The binder covered a largely helical face of the molecular chaperone TorD from Endozoicomonas, together with the exposed edge of a short strand. The starting design, a 72-residue minibinder, paired a strand with that edge and laid two helices against the helical surface. All structures and binding outcomes described here were predicted by computer rather than measured.

Target sequence: MADFQFSCQLLYQCLHQSPDAGFLEQLKQLAEHGQDGVPENDIDKGLALIAQGLQSLNEATVKHIKADYAELFVGPAELKAAPWASVYLTEEQTLCGEPTLAVKQFYRECGVEIDTGTREPEDHLGLMFAFMAERLAKMVETETDSACLDTQRAVLKDFLSEHVLTWAPHFLDILYDNAQTDVYRGISLLAKGSLEQLATLTEAEFRIARLYR

Starting binder sequence: SEEVQRIGRPNNNRLFKIFAVYLQYLEYKKRGGDEEKAERLKKRLLLLYLSPLSEEEVDEELRRIEEALKEG

In silico complex, binder last:
Amino acid sequence: MADFQFSCQLLYQCLHQSPDAGFLEQLKQLAEHGQDGVPENDIDKGLALIAQGLQSLNEATVKHIKADYAELFVGPAELKAAPWASVYLTEEQTLCGEPTLAVKQFYRECGVEIDTGTREPEDHLGLMFAFMAERLAKMVETETDSACLDTQRAVLKDFLSEHVLTWAPHFLDILYDNAQTDVYRGISLLAKGSLEQLATLTEAEFRIARLYR
Amino acid sequence: SEEVQRIGRPNNNRLFKIFAVYLQYLEYKKRGGDEEKAERLKKRLLLLYLSPLSEEEVDEELRRIEEALKEG
Repeated sequence: MADFQFSCQLLYQCLHQSPDAGFLEQLKQLAEHGQDGVPENDIDKGLALIAQGLQSLNEATVKHIKADYAELFVGPAELKAAPWASVYLTEEQTLCGEPTLAVKQFYRECGVEIDTGTREPEDHLGLMFAFMAERLAKMVETETDSACLDTQRAVLKDFLSEHVLTWAPHFLDILYDNAQTDVYRGISLLAKGSLEQLATLTEAEFRIARLYR
Repeated sequence: SEEVQRIGRPNNNRLFKIFAVYLQYLEYKKRGGDEEKAERLKKRLLLLYLSPLSEEEVDEELRRIEEALKEG
């Protein structure tokens, strides 16, 4: 449970924030230690790609990775991998659609508010990982209270089934295909493998939804 | 609880401190450290990021974890 919480926190940072040299150095060290065995799942494969993408970490590679982040998730050009549920789940392919409102309501019902210091759509996958990290931390803190643990597991199951697994695997395939660095290719597999393991942990469903992108 | 929890503000300084100790934890495991002790220390370490502790309290806890990892 603590490993899943840490992975979700790491994926929040990877998807929601432009990396700097300090973060990339720590990510390199983590990925290299994660390579002690044969890659058996998407998490292991993701860490191997991240380590490969960070072999020669210097000012030029940091700049290249930051540019990849910007082109994928920020702009100013059209985003190569838009990280919001509403883009995939609405015919209009716009921000702040019904999926965004549903996710905001889900957070509110859990007593959670997204506060990044700016107004932004709350259905960003990185923010969804931040929410899941917070829920997982509560599960670890209350692991001796089976009723509380079962409640939090059910919350994670519903969140994953209703708001994440309908679109995020497809987004992560797009991320993989459009990334220019093995860092972001590796992050896509790390996220995909983490979602697969979280779905197993919570018995969440990969519900079929119509995707418009 | 009825209190609202706010998320979405990264704490990169705390994250980097936790990463540094996490690498020491990985070395502890590689040299055949006690598995039960390793799991307890990993849990204590990874929960610090979202904890309500002050940065001084986090620093103190990190020092305690580092000392425990060196004892193995």

Each step modified the incumbent, the best design up to that point. Swapped into the starting design, Q5D did not appreciably alter predicted binding. Like the glutamine, Asp5 in the binder's strand made backbone hydrogen bonds with target Gly111 and Glu113. It added salt bridges to target Arg135 and Lys138 but brought a negative charge close to Glu134, so attraction and repulsion may have cancelled. Gln5 was retained.

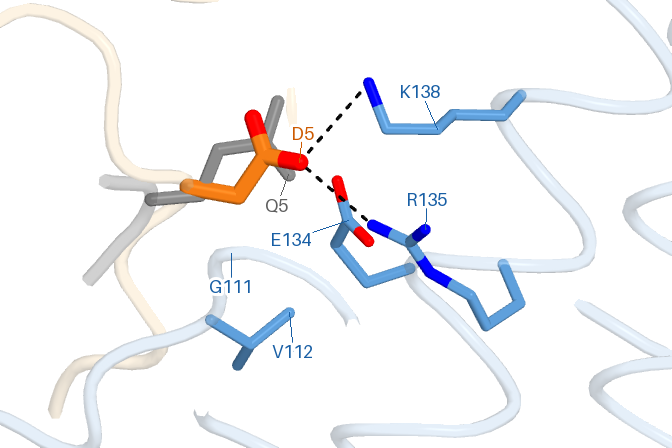
Q5D beside target Gly111, Glu134, Arg135 and Lys138, with the old side chain gray, the new one orange and target residues blue. These views use one predicted model apiece and draw its polar contacts as dashes; the text counts only contacts that most of the models share.

Next to the incumbent, the P10K variant was predicted to bind far better. Pro10, in the loop after the binder's strand, had rested against target Gln17. Lys10 kept that contact, extended along target Tyr12, Gln13 and His16, and hydrogen-bonded to the histidine. A long, flexible side chain with a polar tip probably reached surface that the compact proline ring could not. P10K was carried forward.

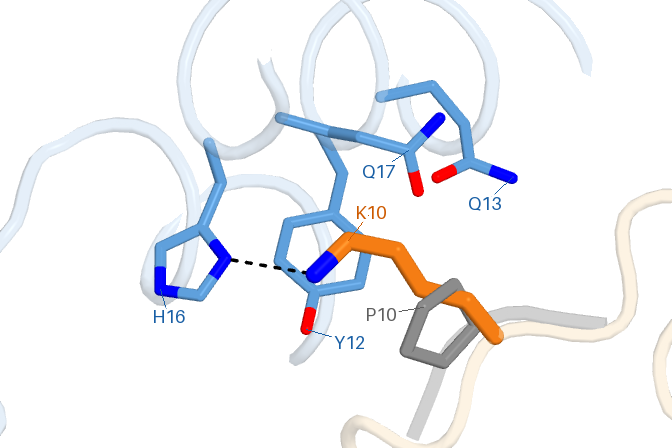
P10K with target Tyr12, Gln13, His16 and Gln17.

Introducing N12A+L47F lowered the binder's predicted affinity. Position 12, in the first helix, only grazed the target as either residue. Leu47, in the second helix, had nestled against target Ala137, Val140 and Glu141, whereas Phe47 found no stable contact. A poor fit of the ring was the likelier cause, although the pairing left this unproven. Neither substitution was kept.

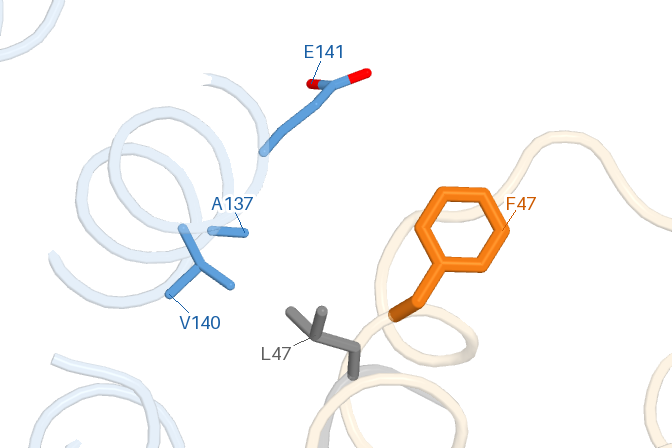
L47F with target Ala137, Val140 and Glu141.

Swapped into the incumbent, Q5R+Y49T left modelled binding about the same. Binder Arg5 preserved the strand pairing and traded hydrogen bonds with target Glu134 and Arg135 for a salt bridge to Glu134, near the like charge of Lys138. This mixed patch seemed to reward neither charge. In the binder's second helix, Thr49 touched target Gln9 as the tyrosine had. The incumbent stood.

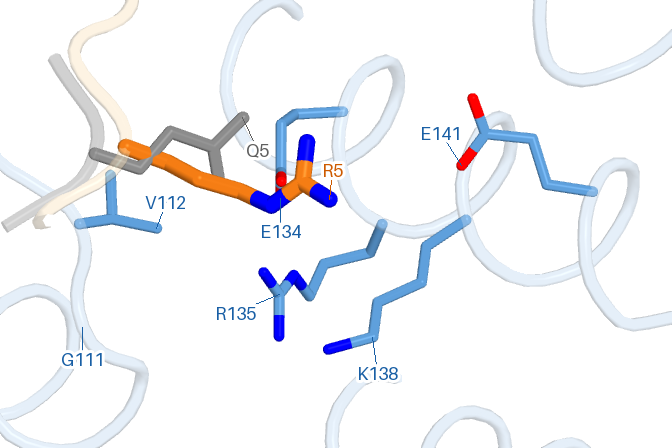
Q5R with target Gly111, Glu134, Arg135 and Lys138.

Compared with the incumbent, the F19I variant was expected to bind better. Phe19, in the binder's first helix, had contacted target Phe6, Leu10 and Gln26; Ile19 exchanged Leu10 for Leu30. Nearby, binder Tyr22 gained contact with target Phe6 and binder Leu23 with target Leu30, though some other packing was lost. The smaller, branched side chain may have let the helix settle more comfortably. F19I was adopted.

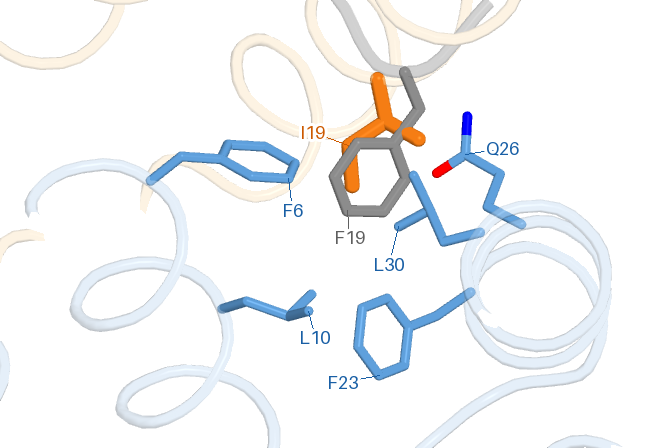
F19I with target Phe6, Leu10, Phe23, Gln26 and Leu30.

Introducing K42T kept the computed affinity roughly level. Lys42, in the binder's second helix, had formed a salt bridge with target Asp3, while threonine made no lasting contact. The bridge apparently contributed little, as is common for ion pairs that compete with water. Lys42 stayed.

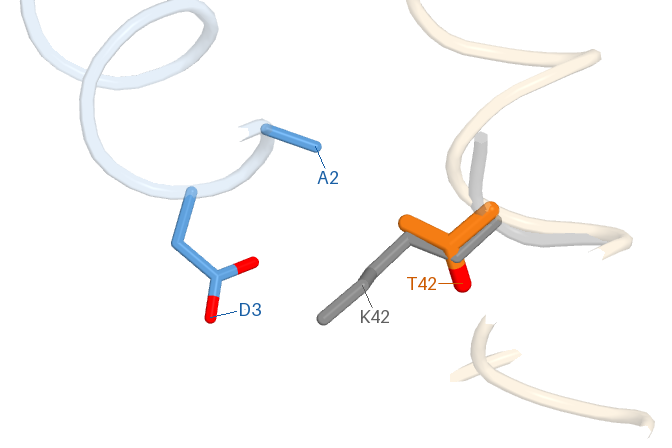
K42T with target Ala2 and Asp3.

Placed in the incumbent, N12G made little difference to predicted binding. Binder Asn12 by now hydrogen-bonded to target Gln17, and glycine gave up that bond without replacing it. The side chain therefore appeared dispensable, but its removal offered no gain and was not carried forward.

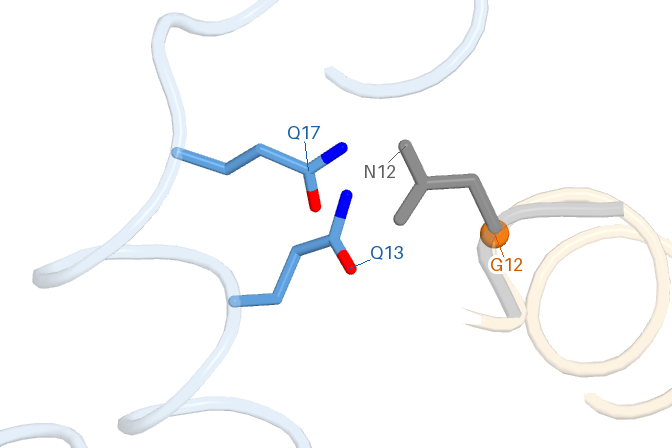
N12G with target Gln13 and Gln17.

Next to the incumbent, the L46V+L50Y variant was modelled to bind better. In the binder's second helix, Val46 still touched target Ala2 but lost the leucine's contact with Phe6 and its backbone hydrogen bond to target Gln5. Leu50 had leaned on target Glu134; Tyr50 also reached Ala137 and hydrogen-bonded to target Gln5 and Gln9. Tyrosine's combination of ring and hydroxyl plausibly suited this partly polar site, but neither substitution was tested alone. Both were adopted.

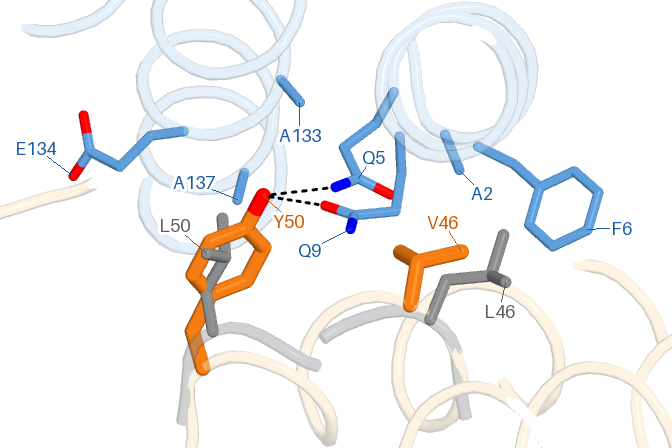
L46V+L50Y with target Ala2, Gln5, Phe6, Gln9, Glu134 and Ala137.

Introducing R6H+Y50K reduced the expected affinity. In the binder's strand, His6 lay against target Glu113 and Asp115 without arginine's salt bridges to them. Binder Lys50 gained a salt bridge to target Glu141 but lost the hydrogen bonds to target Gln5 and Gln9. Either loss could have been responsible, and the pair was dropped.

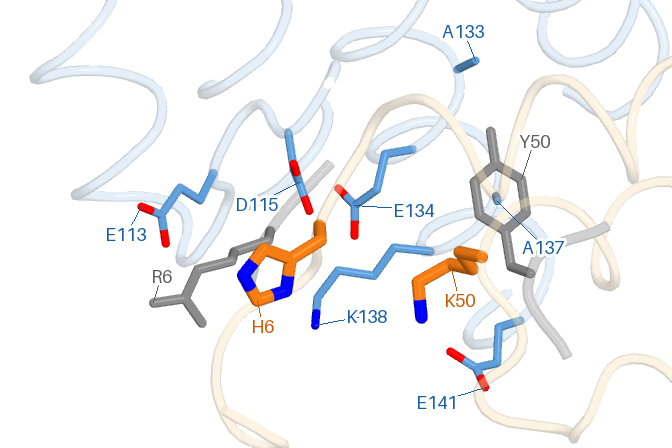
R6H+Y50K with target Glu113, Asp115, Glu134, Ala137 and Glu141.

Swapped into the incumbent, I19Y+L47Y severely impaired predicted binding. Binder Tyr19 still met target Phe6 and Leu30 but no longer Gln26, and binder Tyr47 lost the leucine's hold on target Ala137, Val140 and Glu141. Both sites may have accommodated rings less well than aliphatic chains, consistent with the earlier phenylalanines, though their shares of the loss were unresolved. The incumbent remained.

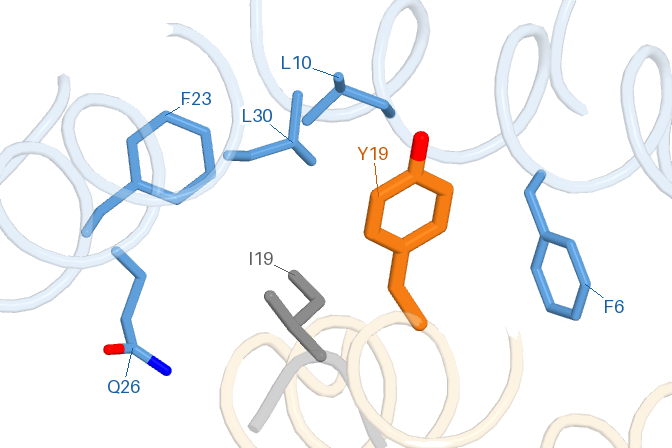
I19Y with target Phe6, Leu10, Phe23, Gln26 and Leu30.

Relative to the incumbent, the I7A variant was predicted to bind worse. Ile7 projected from the binder's strand onto target Val112, Ile114, Phe131 and Glu134. Alanine maintained the backbone hydrogen bonds with target Glu113 and Asp115 but packed only against Glu134. Strand pairing thus seemed to need the support of a side chain filling this hydrophobic patch. Ile7 was retained.

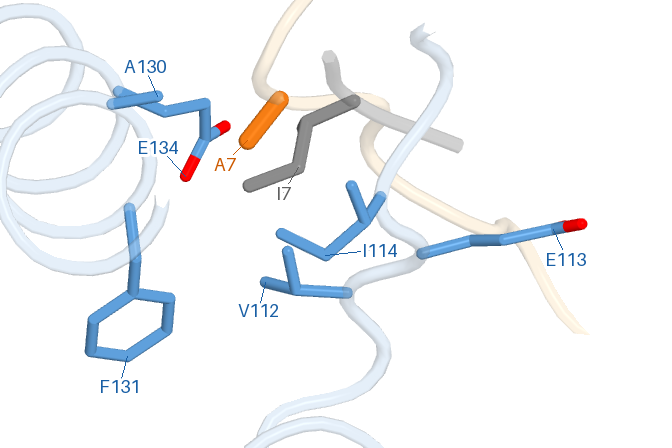
I7A with target Val112, Glu113, Ile114, Phe131 and Glu134.

Introducing E3N left the modelled affinity essentially unchanged. Both residues merely brushed target Gly111 from the binder's N-terminal loop, which probably explained why removing the charge mattered so little. The substitution was set aside.

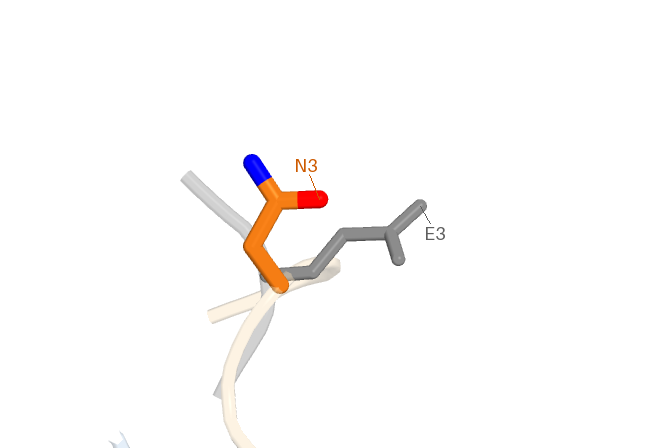
E3N, with no target residue close enough to be drawn.

Made in the incumbent, L47N weakened predicted binding. Binder Asn47 scarcely reached target Glu141 and lost the leucine's packing against Ala137 and Val140. This single substitution isolated the position, suggesting that a polar amide of similar size could not replace leucine against these nonpolar side chains. Leu47 stayed.

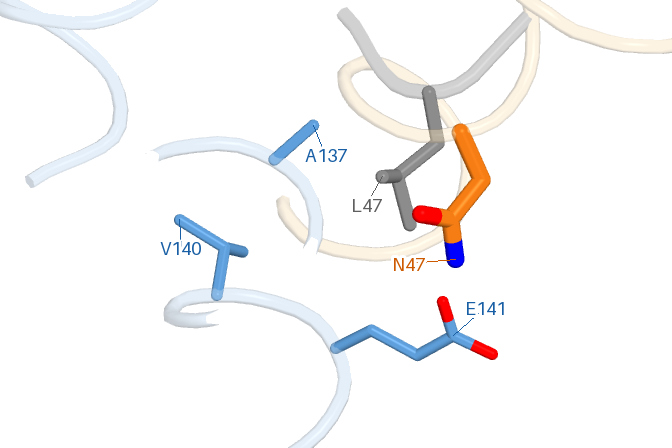
L47N with target Ala137, Val140 and Glu141.

Next to the incumbent, the F16M variant was computed to bind about equally well. Met16, in the binder's first helix, reproduced the phenylalanine's packing against target Gly22 and Gln26 and its backbone hydrogen bond to Gln26. A flexible hydrophobic chain apparently served as well as a ring. The incumbent was unchanged.

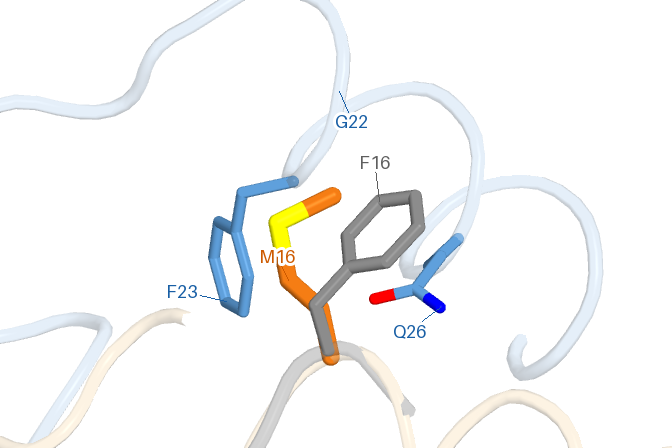
F16M with target Gly22, Phe23 and Gln26.

Introducing Y22M+K42R lowered the predicted affinity. Binder Met22 still touched target Phe6, and binder Arg42 kept the salt bridge to target Asp3 while adding a hydrogen bond to the backbone of Ala2. These local contacts did not explain the decline. Shifts elsewhere may have contributed, as binder Glu39 approached the like charge of target Glu143 and binder Leu47 lost contact with target Ala137. The pair was discarded.

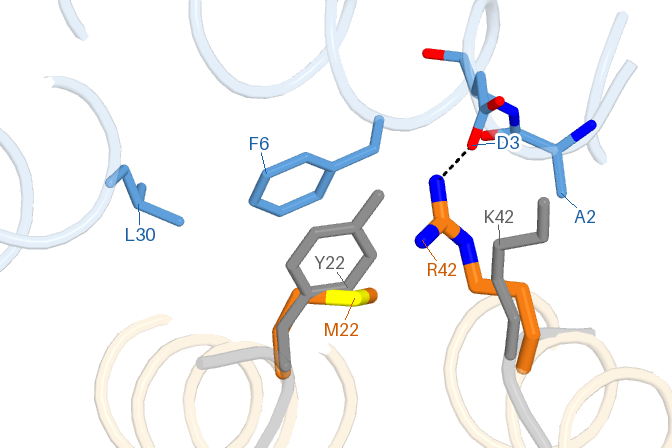
Y22M+K42R with target Ala2, Asp3, Phe6 and Leu30.

Swapped into the incumbent, Y49A impaired modelled binding. Binder Ala49 still contacted target Gln9, so the cause was not evident locally, although hydrogen bonds from binder Gln5 and Gly8 were lost elsewhere. Since threonine had been tolerated alongside Q5R, alanine may simply have offered too little surface. Tyr49 was retained.

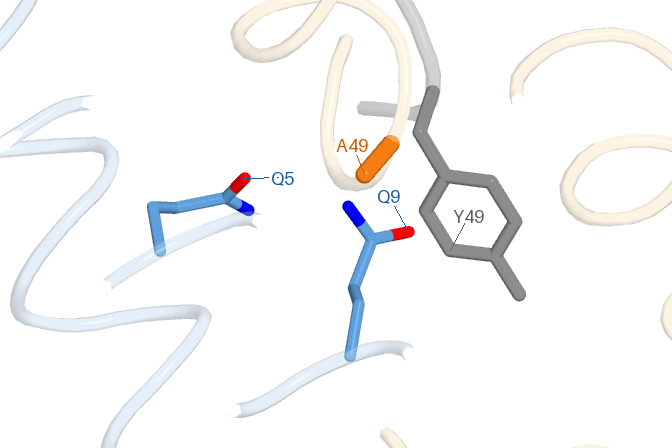
Y49A with target Gln5 and Gln9.

The best design overall carried P10K+F19I+L46V+L50Y. It was predicted to bind far better than the starting design, and its interface was modelled with confidence.

Final binder sequence: SEEVQRIGRKNNNRLFKIIAVYLQYLEYKKRGGDEEKAERLKKRLVLLYYSPLSEEEVDEELRRIEEALKEG

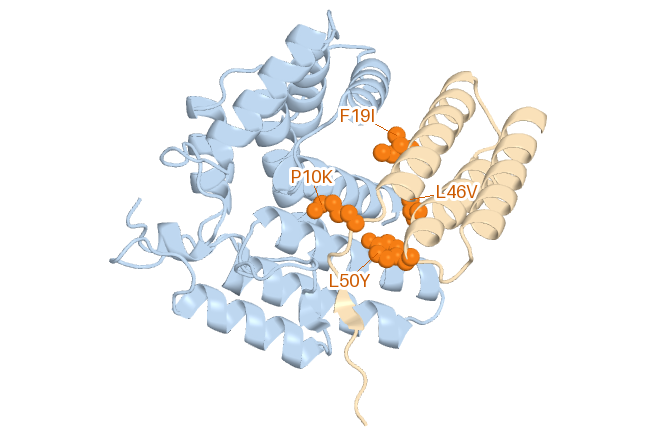
The final complex, with the target pale blue, the binder pale orange and side chains that differ from the start as orange spheres.

Taken together, the predictions favored a binder strand paired with target Gly111, Glu113 and Asp115 and anchored by a substantial hydrophobic side chain, Ile7. They strongly preferred a long, polar-tipped lysine to proline at binder position 10, beside target Tyr12 and His16. On the binder's helices they favored aliphatic residues, with Ile19 against target Phe6 and Leu30, and Leu47 against target Ala137 and Val140. Paired substitutions gave less direct support for a hydrogen-bonding Tyr50 accompanied by Val46, and for a positive Arg6 facing target Glu113 and Asp115.

Binder positions 3, 5, 12 and 16 tolerated at least some replacements, and position 42 tolerated threonine; an added salt bridge did not in itself improve predicted binding. The changes to avoid were alanine at binder positions 7 and 49 and asparagine at 47, and, on the evidence of combined substitutions, aromatic rings at 47, tyrosine at 19, R6H+Y50K and Y22M+K42R.